Mutating a nanobody against a Flavobacteriaceae phage protein

The target was a phage protein from Flavobacteriaceae, possibly a single domain of it, and the binder was a 124-residue nanobody.

Target sequence: MADTKHTTFKEITKDQISNWKKTKTGLRQIEVPVDGGEPAKFIICKPTRNLLPSITQYGKDENIEALNRLLVTNCVLGGDMLYMDDDSGDMAVYLAVLAEVGKLMQAKGVISKII

Starting nanobody: QVQLVESGGGLVQTGDSLRLSCAASGRTFSRLVMGWFRQAPGKERELVAAISPGLGYTYYADFAKGRFTISRDNAKNMLYLRMSSLKPEDTAVYYCAASRRVRSLLLQESDDYWGQGTQVTVSS

Predicted starting complex, target first:
Amino acid sequence: MADTKHTTFKEITKDQISNWKKTKTGLRQIEVPVDGGEPAKFIICKPTRNLLPSITQYGKDENIEALNRLLVTNCVLGGDMLYMDDDSGDMAVYLAVLAEVGKLMQAKGVISKII
Amino acid sequence: QVQLVESGGGLVQTGDSLRLSCAASGRTFSRLVMGWFRQAPGKERELVAAISPGLGYTYYADFAKGRFTISRDNAKNMLYLRMSSLKPEDTAVYYCAASRRVRSLLLQESDDYWGQGTQVTVSS
Repeated sequence: MADTKHTTFKEITKDQISNWKKTKTGLRQIEVPVDGGEPAKFIICKPTRNLLPSITQYGKDENIEALNRLLVTNCVLGGDMLYMDDDSGDMAVYLAVLAEVGKLMQAKGVISKII
Repeated sequence: QVQLVESGGGLVQTGDSLRLSCAASGRTFSRLVMGWFRQAPGKERELVAAISPGLGYTYYADFAKGRFTISRDNAKNMLYLRMSSLKPEDTAVYYCAASRRVRSLLLQESDDYWGQGTQVTVSS
């Protein structure tokens, strides 16, 4: 895959973050503990609503690999990407990153009343 | 098991380029995260660059960015490091290393595979 993402957190510049603040929503810096090492760090953003048809279809098809790939491709802007490798990476880091992306898609405290 | 043999080191001048190679034996090369480390006399061994086997993500230390390129050839079981714009401070023994897991490689754990090293000397 020709990947334009920054593949280490340290290479992400303040200018790049400023550009992302202008073009993306829900920017978050996340830090995932790594046992015995420095935390793995990433910049993520909120999924756009235009991804919803694909998210729904992959969920319906039970195609978790495609769903996760879609979310990483669109919502993980950069970071310590070695940990995200599908073969040699770290499962806990990968799942933690996806969980944080998932939190950005969820509304909290929804109130529902019969009228 | 995996055996790693580095080659391509030598004496060069400031500004020169050099390509290091690492030949790996074993059927599991395509599943290993690979990296180059270096150690100058009296200094701790430090990561230079790494490349993952699946998606091909790369890492470069700050001193290597823009000057060094890591690559791998799974068909030939080879790892490469192309070094350009070499400086005297790049003088070190360069080691090829491999692990099944990124975390293990980055922490230089005892179950990682290591080559014996190749000397790179950059004269001013």

The site centred on a short, hydrophobic helical stretch of the target, M81 to M84, running into an acidic loop, D85 to D90. Beside it lay the loop from V34 to G37 and the N-terminal residues T7, T8, K10 and E11. Numbering is sequential along each chain, not by an antibody scheme.

Every structure and outcome here was computed, and none was measured. Each mutant was made from, and compared with, the best design so far, called the reference. Mutations are always in the nanobody.

1. R101H and L106I changed CDR3, where R101 had grazed target S88 and L106 had rested against target Y83. The prediction was essentially no change from the reference, and the starting design stayed in place. Both new residues kept the old contacts, suggesting that neither depended on the exact side chain.

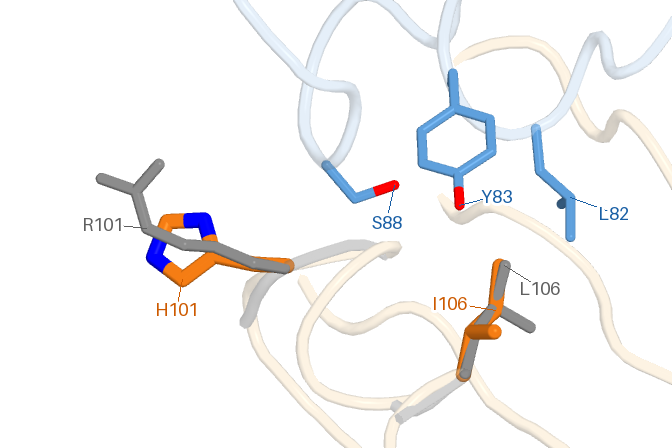
L106I and R101H near target L82, Y83 and S88, with old side chains in gray, new ones in orange and target residues in blue. Dashes in these pictures mark polar contacts in a single prediction; some don't hold up in repeat predictions, and the text doesn't count them.

2. S52G and L55S changed CDR2. S52 had hydrogen-bonded to target D85, while L55 had bonded to D85 through its backbone and leaned on D86. The pair made for a far worse predicted binder, with no reliable placement on the target. Glycine has no hydroxyl to offer D85 and may loosen the loop, though L55S could have contributed.

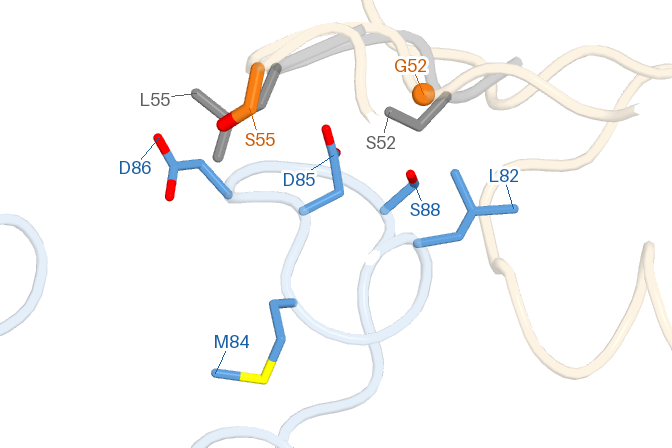
L55S and S52G near target D85 and D86.

3. Y59F and R103F came next. Y59 had lain against target T8 and L82, and R103 had run along target V34 and D35, hydrogen-bonding to the D35 backbone. The mutant was classed as strongly affinity-reducing in the model, and its position was uncertain. Phenylalanine at 103 probably suited this acidic region poorly, but Y59F was not tested separately.

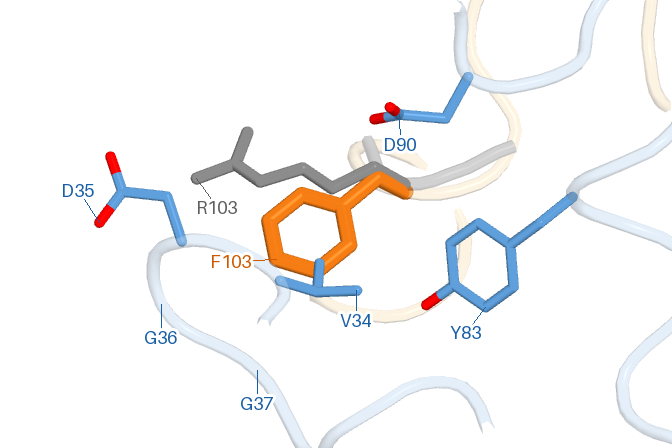
R103F, laid onto the earlier design's pose, near target V34, D35 and D90.

4. R100L and R103D replaced two CDR3 arginines, the first only brushing target D87 and S88, the second engaging V34 and D35. The result was a large predicted regression, without a trustworthy complex. Two positive charges were gone and a carboxylate had been introduced near D35, so repulsion was a plausible cause.

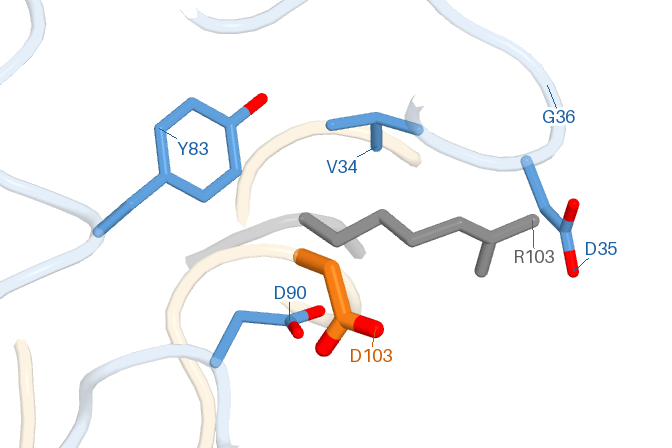
R103D near target V34, D35 and D90.

5. S52K and R100N altered the serine bonded to target D85 and the arginine at the edge of D87 and S88. Against the target, they made for a much poorer computed binder that could not be docked convincingly. Lysine complements aspartate in charge, but it was probably too long for the space serine had occupied. R100N may also have mattered.

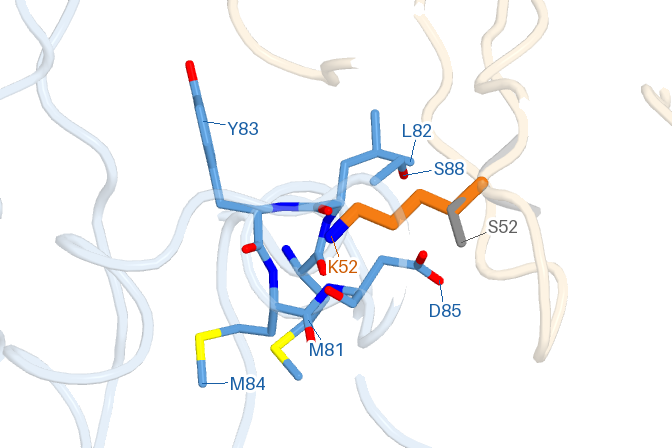
S52K, laid onto the earlier design's pose, near target L82, D85 and S88.

6. V33N and V102T made two valines polar. V33, in CDR1, had sat against target S88, while V102 had contacted L82, Y83 and S88 and shared a backbone hydrogen bond with S88. The mutant was predicted to be sharply affinity-reducing, with no dependable binding geometry. Threonine nearly matches valine in shape, so the cost may have come from burying polar groups at either position.

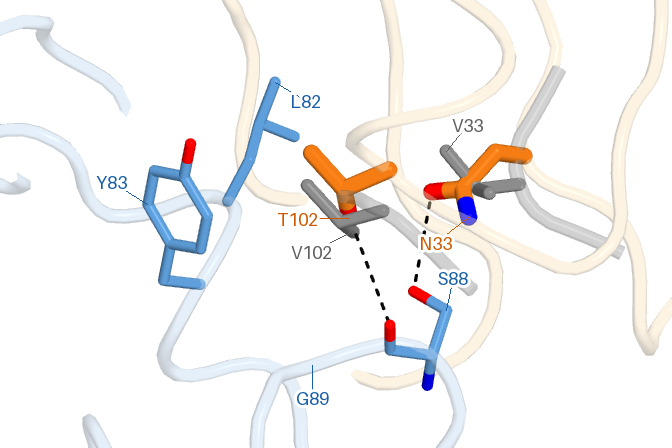
V102T and V33N near target L82, Y83 and S88.

7. L106Y, alone, replaced the leucine lying on target Y83. The model showed no real change from the reference, and the mutation was not kept. The tyrosine reached L82 as well as Y83, so there was room for a ring, but the added contact brought no evident benefit.

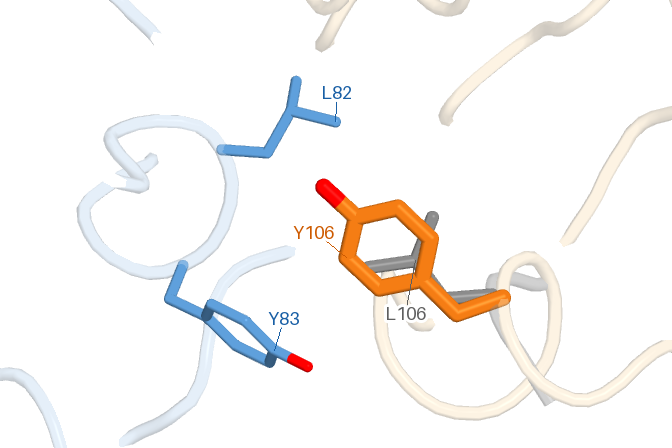
L106Y near target L82 and Y83.

8. V33I and Y57L changed the valine against target S88 and the CDR2 tyrosine spread across target M81, L82, M84 and D85. They made for a far weaker predicted binder, whose orientation was unresolved. Leucine probably covered less of that surface, and the extra methyl group at 33 may have crowded S88.

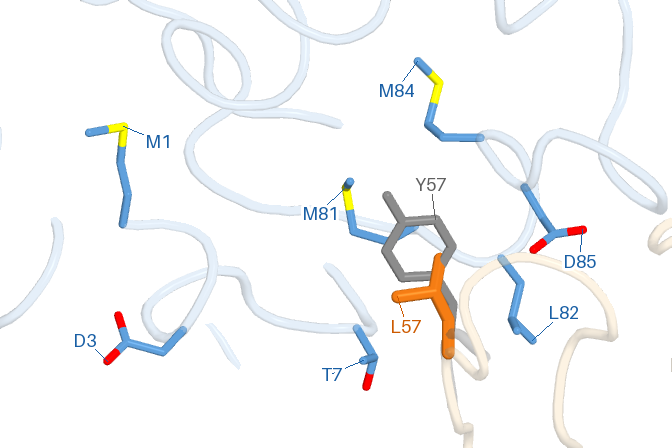
Y57L near target M81, L82, M84 and D85.

9. S52W and R100Y put aromatic rings in place of the serine bonded to target D85 and the arginine skimming D87 and S88. The modelled effect was severely affinity-reducing, and no credible complex emerged. Like the lysine result, this suggested little room at 52, although R100 had again changed too.

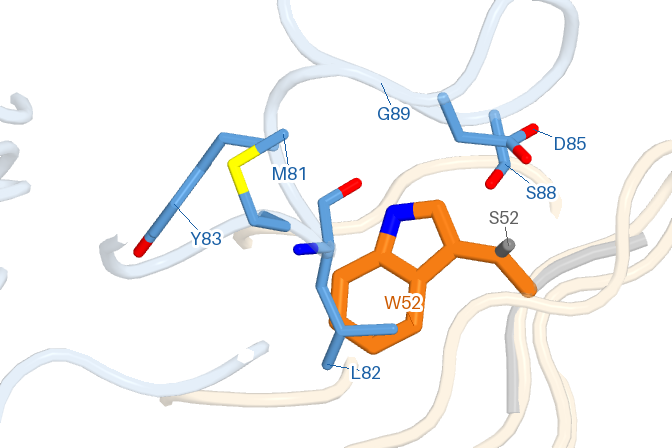
S52W, laid onto the earlier design's pose, near target L82, D85 and S88.

10. R100Y and R103H removed the arginine bordering target D87 and S88 and the one bonded to the D35 backbone. This was a steep predicted regression, leaving the binding mode undefined. Histidine is shorter than arginine and mostly neutral, so it may have lacked both reach and charge. Since R100 was never mutated alone, its own importance stayed unknown.

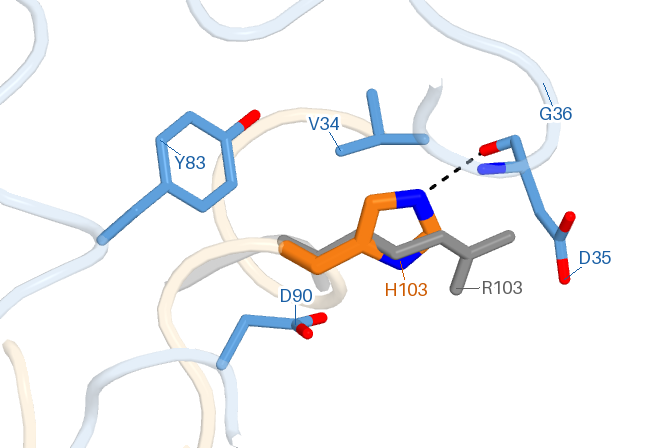
R103H near target V34, D35 and D90.

11. Y57A, alone, removed the ring covering target M81, L82, M84 and D85. It made for a far worse binder in the calculation, with no convincing fit to the target. Here the loss belonged to a single side chain, and the likely reason was that the tyrosine buried much of the hydrophobic patch.

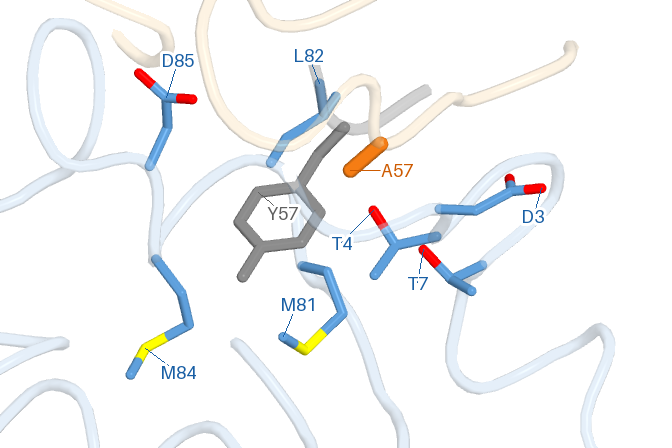
Y57A near target M81, L82, M84 and D85.

12. S30I and R103K changed a CDR1 serine just within reach of target D87 and the arginine along V34 and D35. The mutant was classed as roughly affinity-neutral by prediction and was not adopted. I30 remained peripheral, while K103 reproduced the arginine's contacts, including the hydrogen bond. Set against the phenylalanine, aspartate and histidine mutants, this suggested that 103 needed a long, positive side chain.

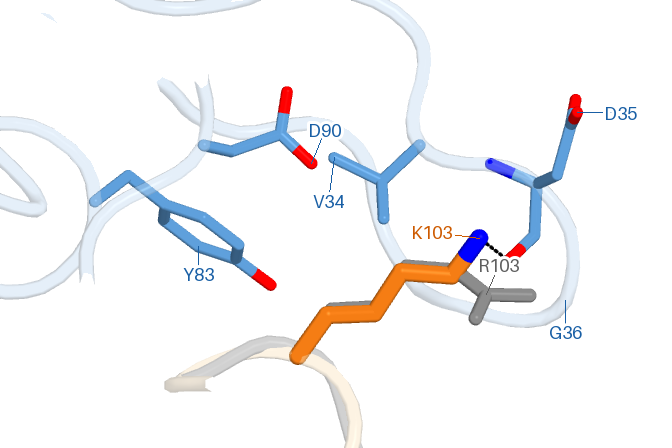
R103K near target V34, D35 and D90.

13. S52T and L55N revisited the serine bonded to target D85 and the leucine leaning on D86. The prediction was an improvement, and this mutant became the reference. T52 kept the D85 hydrogen bond and also touched L82. N55 kept its backbone bond to D85 and added hydrogen bonds to D86 and its backbone, while nanobody L106 picked up L82. A methyl group near leucine and an amide near aspartate both made chemical sense, but their shares could not be separated.

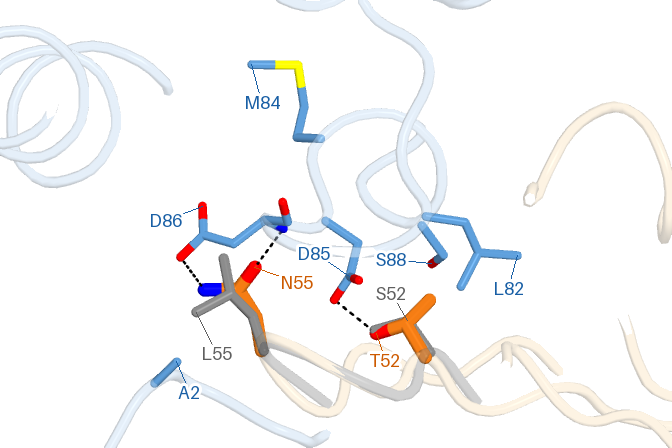
L55N and S52T near target L82, D85 and D86.

14. Y59M, alone, replaced the tyrosine against target T8 and L82. It made for a better predicted binder and was carried forward with T52 and N55. M59 touched only L82, nanobody L106 lost its L82 contact, and a salt bridge from framework K65 to target E11 disappeared. The flexible methionine may have fitted L82 better, but the contacts did not explain the gain.

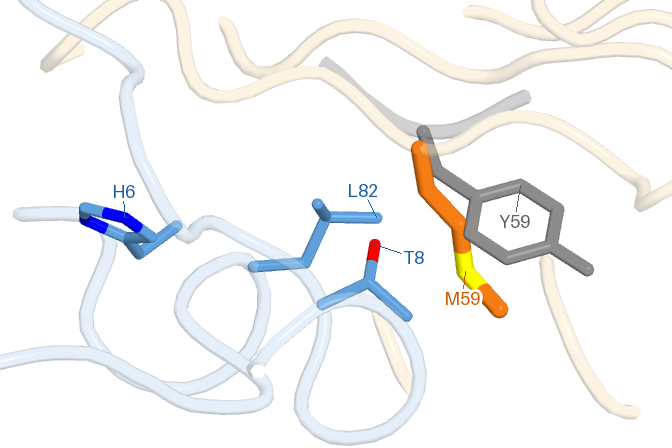
Y59M near target T8 and L82.

15. R101I and L107I altered the arginine grazing target S88 and the leucine resting on target G36. The mutant was computed to be affinity-reducing and was dropped. I101 only skimmed S88 and G89, I107 drew back from G36, and nanobody P53 lost contact with D87. The branched isoleucine may have fitted G36 less well, or the lost positive charge may have counted.

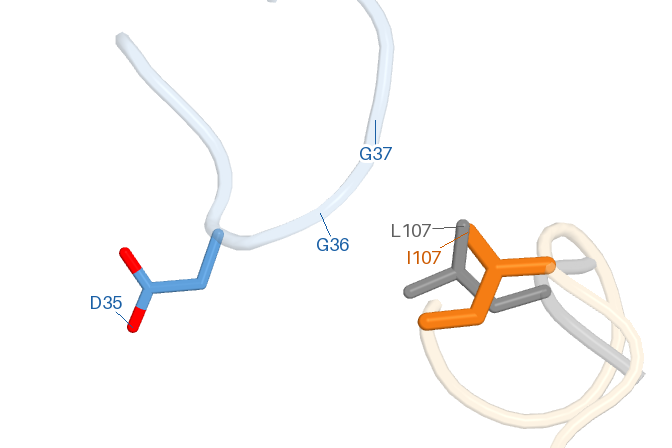
L107I near target D35, G36 and G37.

16. G56L and Y57L changed a glycine at the margin of target D85 and the tyrosine that now spanned T7, M81, L82, M84 and D85. The model gave a regression from the reference, though the complex held together. L56 added no real contact, and L57 kept M81, L82 and D85 but lost T7 and M84. Leucine seemed only a partial substitute for the ring, although losing glycine may also have strained the loop.

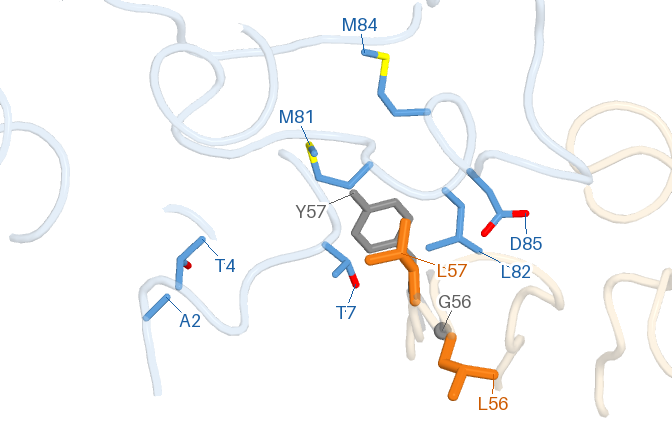
Y57L and G56L near target T7, M81, L82, M84 and D85.

17. N55V and Y57D replaced the asparagine bonded to target D85 and D86 and the tyrosine over the hydrophobic patch. They made for a much worse predicted binder that could not be placed with any certainty. Valine has no side-chain hydrogen bonds to offer D86, and aspartate at 57 would both uncover the patch and bring negative charge toward D85.

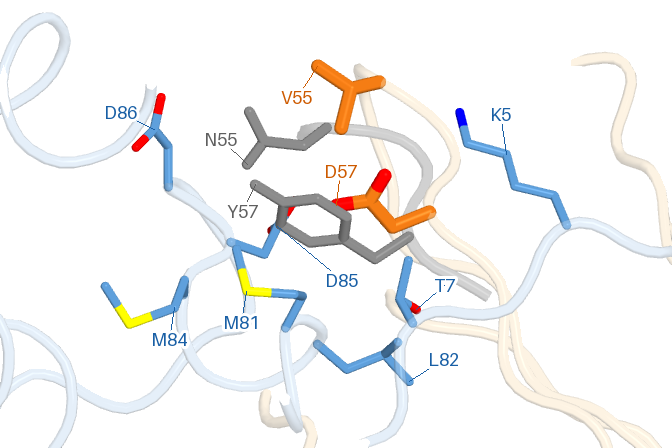
Y57D and N55V near target M81, L82, D85 and D86.

18. T58Y and L106Y changed the threonine whose backbone bonded to target T7 and the leucine on target Y83. The mutant was predicted to be affinity-enhancing and became the reference. Y58 kept the backbone bond, Y106 covered both L82 and Y83, and the salt bridge from nanobody K65 to target E11 returned. L106Y had been neutral in the starting design, so the gain could have come from T58Y, from the pair, or from Y106 in its new surroundings.

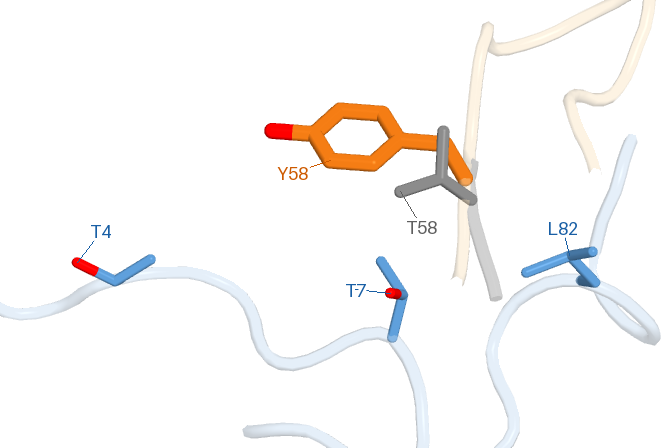
T58Y near target T4, T7 and L82.

The best design overall carried S52T, L55N, T58Y, Y59M and L106Y. It was predicted to bind far better than the start, with a confidently modelled interface.

Final nanobody: QVQLVESGGGLVQTGDSLRLSCAASGRTFSRLVMGWFRQAPGKERELVAAITPGNGYYMYADFAKGRFTISRDNAKNMLYLRMSSLKPEDTAVYYCAASRRVRSLYLQESDDYWGQGTQVTVSS

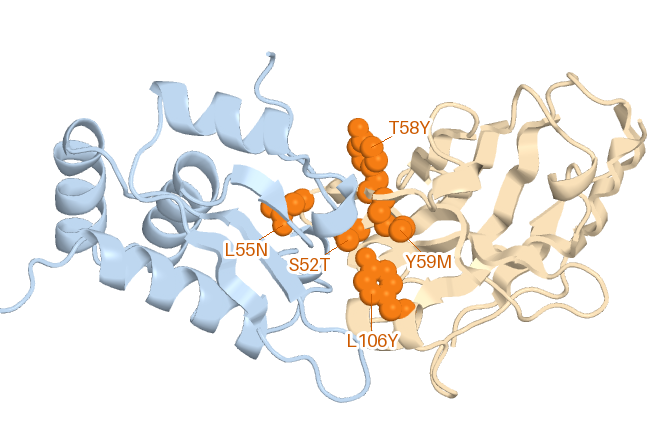
The whole final complex, with the target in pale blue, the nanobody in pale orange and the side chains that differ from the start as orange spheres.

The predictions favored covering the target's hydrophobic stretch while hydrogen-bonding to the acidic loop after it. Nanobody Y57 was the clearest anchor, lying across M81, L82, M84 and D85, and every mutant that replaced it fared worse. Methionine at 59 was preferred to tyrosine beside L82. Valines at 33 and 102 held S88, with V102 also on L82 and Y83, while 106 accepted leucine, isoleucine or tyrosine against Y83.

At the acidic loop, the models favored a small hydroxyl-bearing residue at 52 for D85, with threonine there and asparagine at 55, facing D86, as the best pair tried. Position 103 appeared to need arginine or lysine for D35. Around the rim, the best design kept L107 on G36, the backbone bond from 58 to T7, and salt bridges from nanobody R31, D62 and K65 to target D87, K10 and E11, respectively.

The changes to avoid, mostly inferred from paired mutations, were a smaller side chain at 57, glycine or bulk at 52, polar replacements for the two valines, loss of the positive charge at 103, and new carboxylates near the target's aspartates.